Editing a nanobody against a Methylococcaceae STAS/SEC14 domain-containing protein

The target is a STAS/SEC14 domain-containing protein from Methylococcaceae, possibly one domain of it: MSAKIISTTDGIVTIKITGLFTYPDQLALQNATIDLIPQQGKISVLSIYEDFQGWSKDDRWEDVSFQEKSDPYIKKMAIVGEEKWRELALMSVGAGFRGFPVAYFQTAELDKAKAWLMSE

The starting binder is a 123-residue nanobody: QVQLVESGGGLVQAGGSLRLSCAASESISSLNIYGWFRQAPGPEREFVATIYMRGDITYYRNSVKGRFTISRDNAKNTVYLQMNNMKPEDTAVYYCAATRLRYMADENNMSYWGQGTQVTVSS

Co-folded model of the target and the binder:
Amino acid sequence: MSAKIISTTDGIVTIKITGLFTYPDQLALQNATIDLIPQQGKISVLSIYEDFQGWSKDDRWEDVSFQEKSDPYIKKMAIVGEEKWRELALMSVGAGFRGFPVAYFQTAELDKAKAWLMSE
Amino acid sequence: QVQLVESGGGLVQAGGSLRLSCAASESISSLNIYGWFRQAPGPEREFVATIYMRGDITYYRNSVKGRFTISRDNAKNTVYLQMNNMKPEDTAVYYCAATRLRYMADENNMSYWGQGTQVTVSS
């Protein structure tokens, strides 16, 4: 399993993705977070890429039903990773297209990412 | 099956401009993302620019930002890459690609690819 939830404190769901992100990894994260989606509030998401190798090839990425259900409950999303992944990561998560702000931070900027997620 | 055909490549002096065209065999609005990728000798194929057909949201590789512009013309079923202030490091084979995916649209997940057009920037 190359993706795990490592924290759910302060209204931030922190996810660590190691290596290649696969569609089964996305399903596992969805199953683990289904009880965390608040009925009346919003959560922020922090995704940390560790030794990231991109996304697997999978036709099932076309299924966006979870994103459509969860997006109204997302306040902000931050991604932390190596600079070489910035533009592809923003594109792959639909930054600018989603209904919430998305920002990318370098690995050394984890504290800045957390501060950004807690800001208005 | 969508067919993609690139044109407009060639030789240009450093500082010059070229416009690449990617003609699609079907309406370009039937897919969600079009993009340009390039491959120079050695390293793997790299992302250059993409456009989401809904809303014309664009993404650029940092090294081409401000110099390259991706755009489209629905009437001509064509996606363009305007490349200005070109540098020798822009020398590569440029590929047009497209997918119906809304997310996760990296090189691995592009469904349709052109054959490529060579761009060479002389110093």
């Amino acid at each position: 399993m190359s993706a795990k939830i490592i924290s759910t404190t302060d209204g931030i769901v922190t996810i660590k993705i190691t290596g290649l992100f696969t569609y089964p990894d996305q399903l596992a994260l969805q199953n683990a977070t289904i009880d965390l989606i608040p009925q009346q509030g919003k959560i922020s998401v922090l995704s940390i890429y560790e030794d990231f190798q991109g996304w697997s090839k999978d036709d099932r990425w076309e299924d966006v039903s979870f994103q459509e259900k969860s997006d109204p409950y997302i306040k902000k999303m931050a991604i932390v990773g190596e600079e070489k992944w910035r533009e592809l990561a923003l594109m792959s998560v639909g930054a600018g297209f989603r209904g919430f702000p998305v920002a990318y931070f370098q690995t050394a900027e984890l504290d800045k990412a957390k501060a950004w997620l807690m800001s208005e | 099956q969508v067919q993609l055909v690139e044109s407009g490549g060639g030789l240009v002096q450093a500082g010059g401009s070229l416009r690449l065209s990617c003609a699609a065999s079907e309406s370009i609005s039937s897919l969600n993302i079009y993009g340009w990728f390039r491959q120079a000798p050695g390293p793997e194929r790299e992302f250059v620019a993409t456009i989401y057909m809904r809303g014309d949201i664009t993404y650029y590789r940092n090294s081409v930002k401000g110099r390259f512009t991706i755009s489209r013309d629905n009437a001509k079923n064509t996606v363009y890459l305007q490349m200005n202030n070109m540098k020798p490091e822009d020398t590569a084979v440029y590929y047009c690609a497209a997918t119906r995916l809304r997310y996760m649209a990296d090189e691995n997940n592009m469904s349709y690819w052109g054959q490529g057009t060579q761009v060479t920037v002389s110093s």

Numbering is sequential along each chain, not an antibody scheme. All structures here are computed, and every effect on binding is a prediction model's judgment of the interface rather than a measurement.

The nanobody's CDR2 loop and nearby framework lie against the target stretch from Glu87 to Phe97. CDR3 covers target Trp55 through Glu68 and also reaches Ser92 through Arg98. Each mutant is made from, and compared with, the reference: the best design so far, initially the starting one.

1. Binder Thr50, in CDR2, packs against target Met91. Can you tell me how predicted binding shifts, if at all, with p.Thr50Val? Result: It shifts upward, and this mutant becomes the reference. Val50 keeps the Met91 contact, while binder Tyr103 loses target Val93. Valine has threonine's shape with a methyl in place of the hydroxyl, which probably suits the nonpolar methionine better.

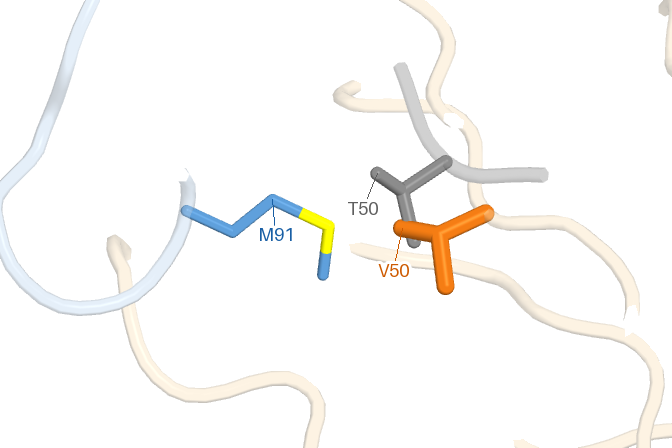
Close-up of p.Thr50Val beside target Met91, with the old side chain gray, the new one orange and the target blue. These views use one predicted model apiece and draw its polar contacts as dashes; the discussion ignores those that don't recur across predictions.

2. Binder Met110, in CDR3, only grazes target Lys57. Is predicted binding gained or reduced with p.Met110Ala? Result: Greatly reduced, so the reference stands. The mutant cannot be placed on the target with confidence. So faint a contact does not explain the loss; methionine may instead support the loop's shape.

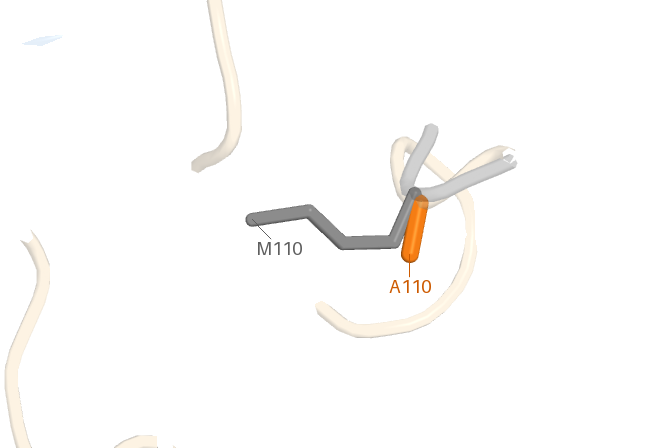
Close-up of p.Met110Ala laid onto the reference's pose, with no target residue near enough to draw.

3. Binder Asn109, in CDR3, hydrogen-bonds to the backbone of target Ser56 and Asp58. Is p.Asn109Arg predicted to weaken or strengthen binding? Result: It weakens it sharply and is dropped. Arg109 rests against target Trp55 and Trp61 and hydrogen-bonds to Ser92, but the backbone bonds vanish, and binder Met104 leaves target Trp55. The short amide likely fits this target loop in a way a long side chain cannot.

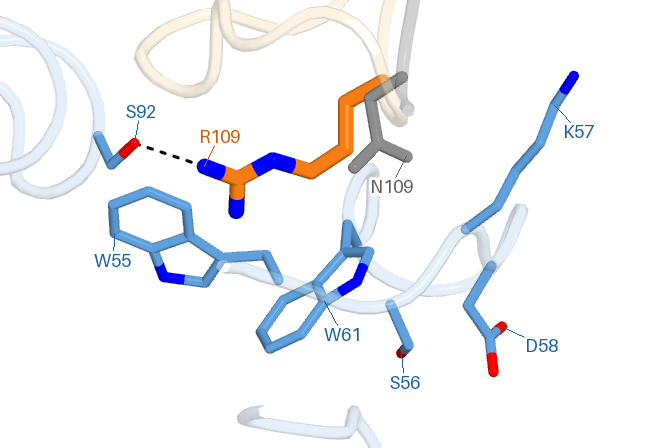
Close-up of p.Asn109Arg with target Trp55 through Asp58, Trp61 and Ser92.

4. Binder Met110 makes just a glancing contact with target Lys57. How does predicted binding shift, if at all, with p.Met110Trp? Result: Downward, and the reference stays. Trp110 finds no lasting target contact, and binder Asn108 loses its bond to the backbone of target Trp55. Since both smaller and larger residues do worse, methionine may be the size that CDR3 accommodates.

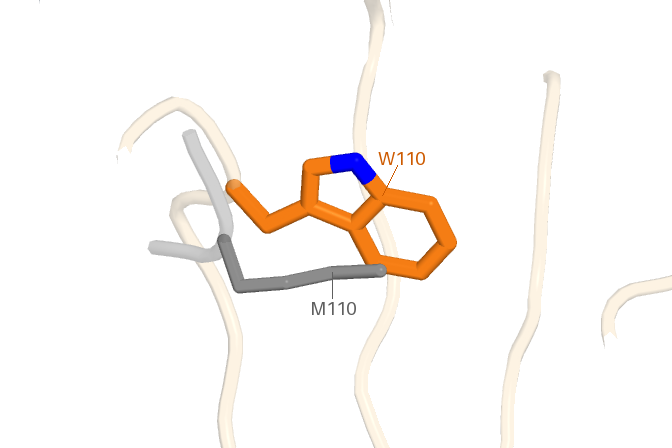
Close-up of p.Met110Trp, with no target residue near enough to draw.

5. In CDR3, binder Asp106 lies against target Trp55, and binder Asn109 bonds to the backbone of target Ser56 and Asp58. Is predicted binding gained or reduced with p.Asp106Glu + p.Asn109Met? Result: Reduced, and neither edit is kept. Glu106 still meets Trp55, while Met109 trades the hydrogen bonds for packing against target Trp55, Lys57 and Trp61. Those lost bonds are a plausible cause, though the edits are not separated.

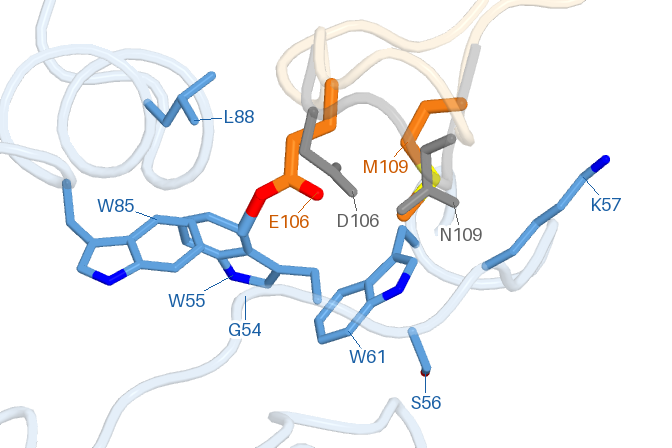
Close-up of p.Asp106Glu + p.Asn109Met with target residues including Trp55, Ser56, Lys57 and Trp61.

6. Binder Ile57, in CDR2, touches target Phe97, while binder Ser111, in CDR3, has no consistent partner. Does p.Ile57Met + p.Ser111His weaken or strengthen predicted binding? Result: It strengthens it, and both edits enter the reference. Met57 stays against Phe97, His111 hydrogen-bonds to target Asp59, and binder Arg102 gains packing against target Glu62. The new bond, a more flexible fit to the aromatic ring, or both could be responsible.

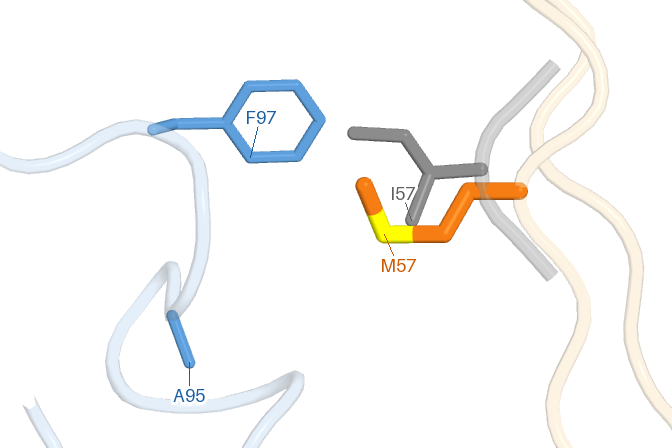
Close-up of p.Ile57Met with target Ala95 and Phe97.

7. Binder Tyr52, in CDR2, rests on target Met91, and binder Arg100, in CDR3, now forms a salt bridge with target Asp59. Can you say how predicted binding shifts with p.Tyr52Asn + p.Arg100Tyr? Result: It hardly shifts, so the reference stays. Asn52 retains Met91, Tyr100 packs against and hydrogen-bonds to Asp59, and binder Tyr60 gains a backbone bond to target Glu87. The salt bridge seems replaceable, although opposing effects could be cancelling.

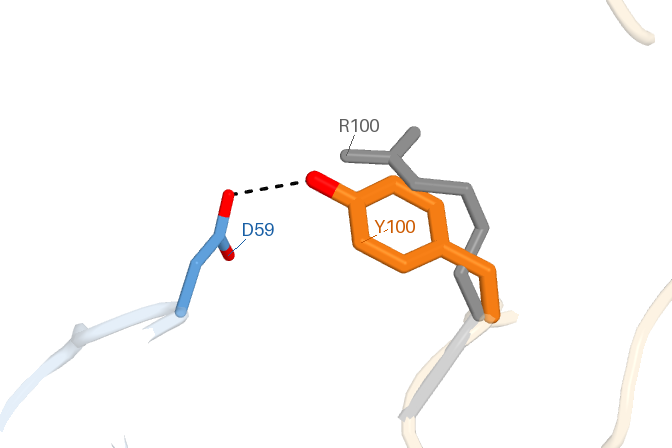
Close-up of p.Arg100Tyr with target Asp59.

8. Binder Arg102, in CDR3, engages target Glu62 through packing, a salt bridge and a backbone hydrogen bond. Is predicted binding gained or reduced with p.Arg102His? Result: Neither; it is about the same, and arginine stays. His102 keeps the packing and backbone bond, and a hydrogen bond replaces the salt bridge. A polar partner for Glu62 appears sufficient here.

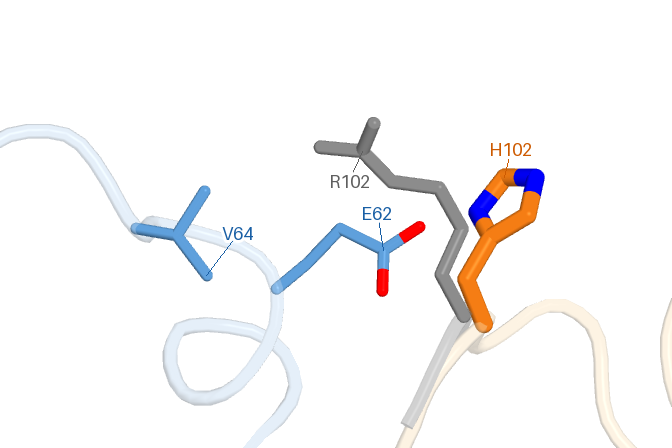
Close-up of p.Arg102His with target Glu62 and Val64.

9. Binder His111 hydrogen-bonds to target Asp59. Is p.His111Asp expected to weaken or strengthen binding? Result: It weakens it, so histidine stays. Asp111 forms a salt bridge with target Lys57 but brings its negative charge close to Asp59. Repulsion and the lost hydrogen bond probably outweigh the new pairing.

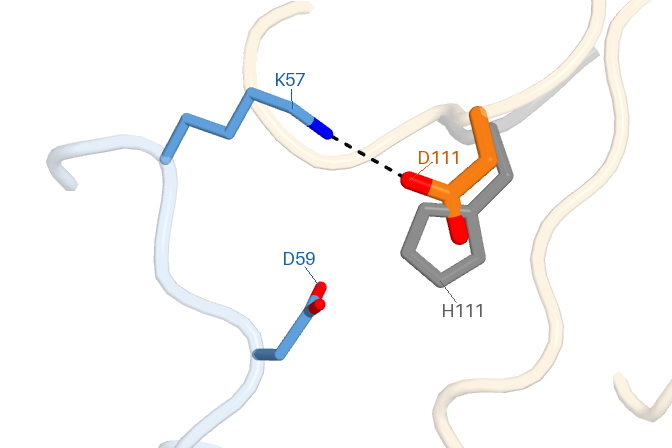
Close-up of p.His111Asp with target Lys57 and Asp59.

10. Binder Tyr103, in CDR3, lies against target Val64, Ser92 and Gly94. How does predicted binding shift, if at all, with p.Tyr103Ile? Result: It stays roughly level, and the edit is not kept. Ile103 retains only Ser92 among those partners but adds a backbone hydrogen bond to target Glu62, while binder Phe47 gains target Met91. These gains may offset the packing lost here and elsewhere.

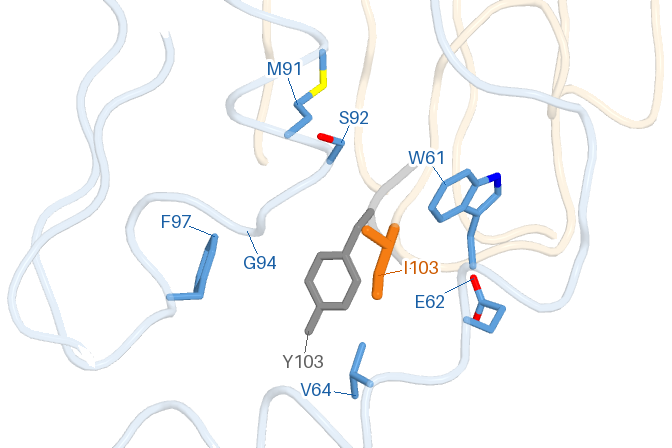
Close-up of p.Tyr103Ile with target residues including Glu62, Val64, Ser92 and Gly94.

11. Binder Tyr52 contacts target Met91, and binder Asp106 contacts target Trp55. Is predicted binding gained or reduced with p.Tyr52His + p.Asp106Ser? Result: Reduced, leaving the reference in place. Both contacts survive, and His52 also reaches target Phe97. Binder Arg102 loses packing against target Glu62, but other contacts form, so the interface offers no clear explanation and neither edit can be singled out.

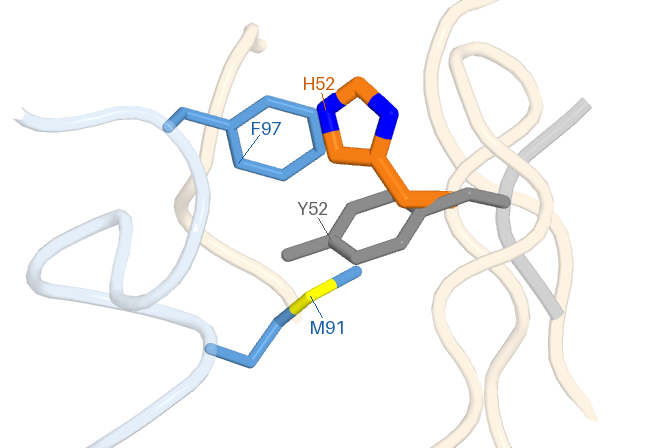
Close-up of p.Tyr52His with target Met91 and Phe97.

12. In CDR3, binder Leu101 leans on target Asp59, and binder Asn109 holds the backbone of target Ser56 and Asp58. Does p.Leu101Phe + p.Asn109Asp weaken or strengthen predicted binding? Result: It weakens it greatly, and both edits are dropped. Phe101 spreads across target Asp59, Trp61 and Glu62, while Asp109 loses the backbone bonds and merely brushes Trp61. Aspartate lacks asparagine's hydrogen-bond donor and adds negative charge to an acidic patch, which may matter, but the bulky phenylalanine could contribute too.

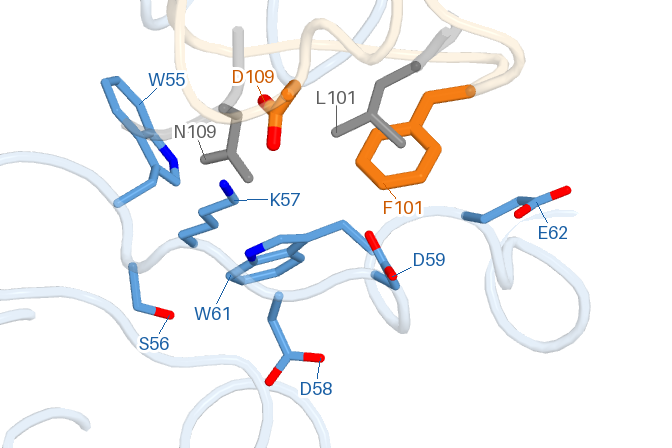
Close-up of p.Leu101Phe + p.Asn109Asp with target Trp55 through Asp59, Trp61 and Glu62.

13. Binder Arg100 forms a salt bridge with target Asp59, and binder Leu101 packs against the same residue. Can you tell me how predicted binding shifts with p.Arg100Gln + p.Leu101Asn? Result: It shifts upward, and this mutant becomes the reference. Gln100 only skims target Glu62, while Asn101 packs against it and binder Arg102 lets go of it. Binder Phe47, Arg54 and Met57 gain target Met91, Phe97 and Gly96, respectively. The polar pair may suit this acidic surface and let the nanobody settle differently.

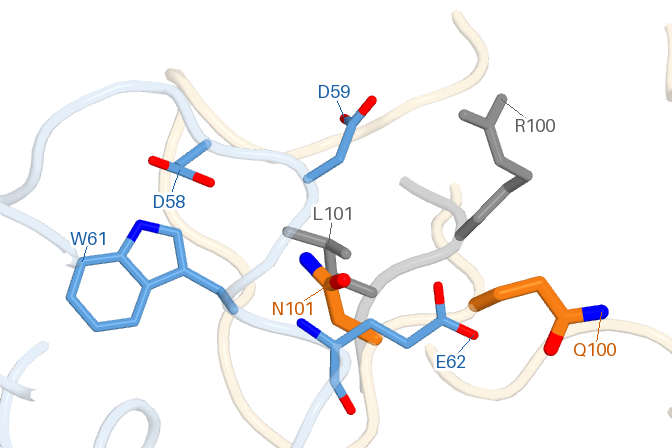
Close-up of p.Arg100Gln + p.Leu101Asn with target Asp58, Asp59, Trp61 and Glu62.

14. Binder Tyr52 now spans target Met91 and Phe97. Is predicted binding gained or reduced with p.Tyr52Thr? Result: Reduced, so tyrosine stays. Thr52 touches only Phe97; binder Phe47 also loses Met91, and binder His111 loses target Asp59. Threonine may be too short to reach Met91, which asparagine and histidine both contacted in earlier paired edits.

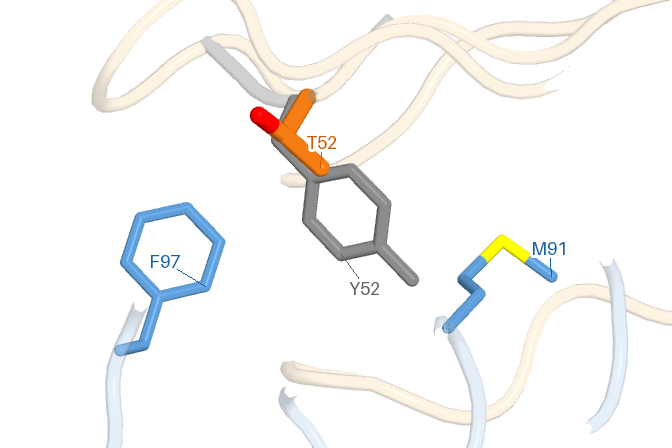
Close-up of p.Tyr52Thr with target Met91 and Phe97.

15. Binder Tyr103 now nestles among target Val64, Val93, Gly94, Phe97 and Arg98. Is p.Tyr103Val predicted to weaken or strengthen binding? Result: It weakens it sharply and is dropped. Val103 packs only against target Ser92, with a backbone bond to Glu62, and binder Tyr59 loses its contacts with target Glu87 and Ala95. Isoleucine made similar contacts and was tolerated, but it is larger and was tried when the ring had fewer partners, so this reference may depend more on tyrosine.

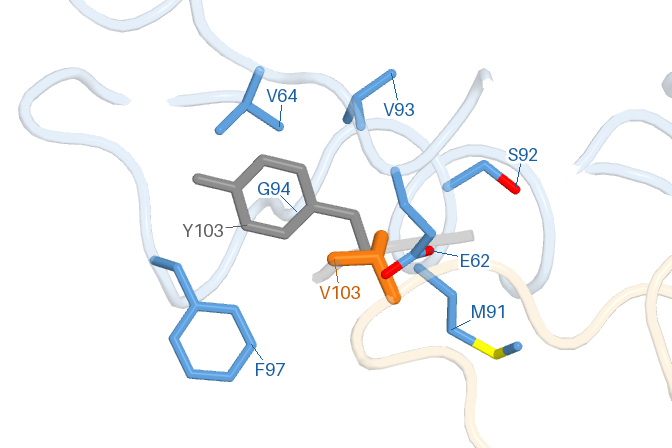
Close-up of p.Tyr103Val with target residues including Glu62, Val64, Ser92, Val93 and Phe97.

16. Binder Asn108, in CDR3, bonds to the backbone of target Trp55 and packs against target Lys57. How does predicted binding shift, if at all, with p.Asn108Glu? Result: It barely moves, and the reference stays. Glu108 keeps the Lys57 packing without forming a salt bridge and loses the backbone bond, which therefore seems to contribute little.

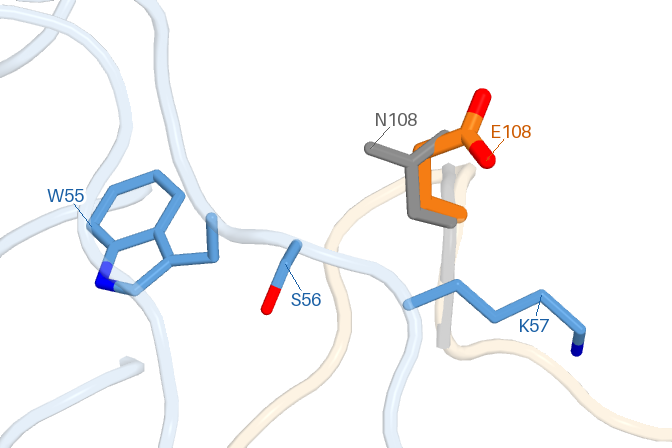
Close-up of p.Asn108Glu with target Trp55, Ser56 and Lys57.

17. Binder Asn108 still contacts target Lys57 and the Trp55 backbone. Is predicted binding gained or reduced with p.Asn108Gln? Result: Neither; it is essentially unchanged, so asparagine stays. Gln108 retains only the Lys57 contact, and binder Tyr59 loses target Glu87. The position appears to accept longer polar side chains, charged or neutral.

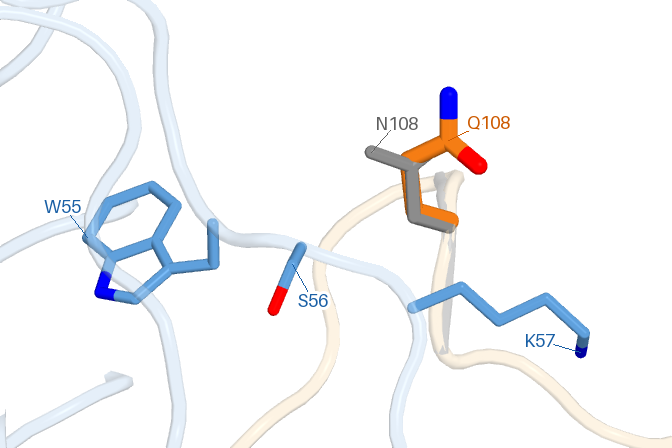
Close-up of p.Asn108Gln with target Trp55, Ser56 and Lys57.

18. Binder Asn101 rests against target Glu62, and binder Asn108 meets target Trp55 and Lys57. Does p.Asn101Leu + p.Asn108Gln weaken or strengthen predicted binding? Result: It weakens it greatly, and the reference stands. Leu101 touches target Asp59 and Glu62, Gln108 keeps only Lys57, and binder Arg54, Asn62 and Tyr103 lose target Phe97, Glu83 and Arg98, respectively. Because p.Asn108Gln alone changed little, suspicion falls on leucine, a nonpolar residue between acidic ones, at least with Gln100 beside it.

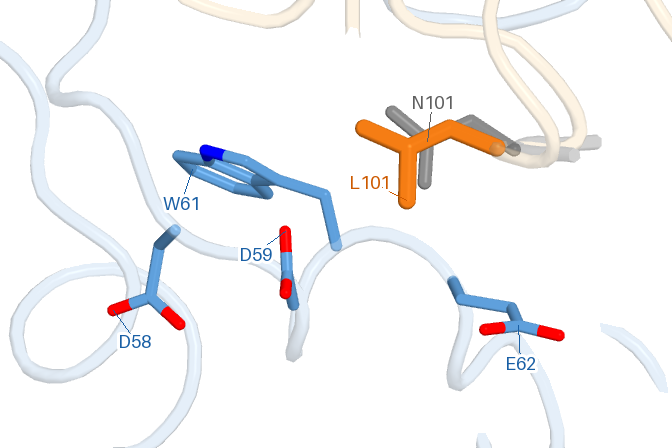
Close-up of p.Asn101Leu with target Asp58, Asp59, Trp61 and Glu62.

The best design overall is mutant 13, carrying p.Thr50Val + p.Ile57Met + p.Arg100Gln + p.Leu101Asn + p.Ser111His. It is predicted to bind far better than the start, with a confidently modelled interface: QVQLVESGGGLVQAGGSLRLSCAASESISSLNIYGWFRQAPGPEREFVAVIYMRGDMTYYRNSVKGRFTISRDNAKNTVYLQMNNMKPEDTAVYYCAATQNRYMADENNMHYWGQGTQVTVSS

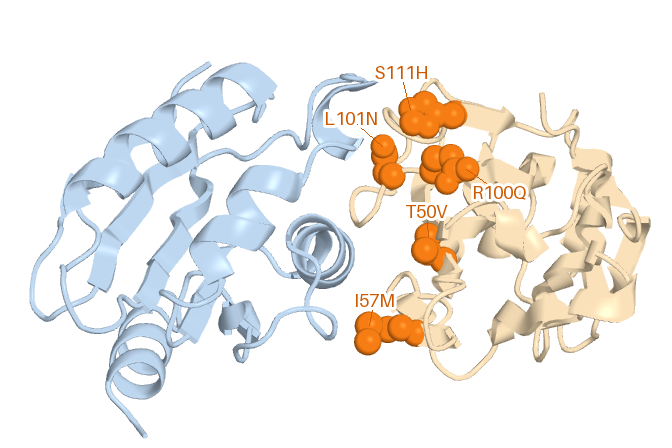
The whole final complex, with the target pale blue, the binder pale orange and side chains that differ from the start as orange spheres.

What does this target want from a binder? The predictions favor nonpolar and aromatic cover over target Met91 and Phe97, supplied by binder Phe47, Val50, Tyr52, Met57 and Tyr59. In CDR3 they favor a large side chain at 103, with tyrosine reaching from target Val64 to Arg98. Binder Met104 covers target Trp55 and Trp61, though it was never varied.

Along the target's Ser56 to Glu62 stretch, the predictions favor neutral polar residues: binder Asn109 for the backbone, His111 for Asp59, and Asn101, with Gln100, beside Glu62. They also favor keeping binder Met110 despite its scant contact, while binder positions 102 and 108 tolerate the polar replacements tried. They disfavor replacing Asn109, shrinking Tyr52 to threonine or Tyr103 to valine, restoring leucine at 101 beside Gln100, and placing a negative charge at 111 near target Asp59.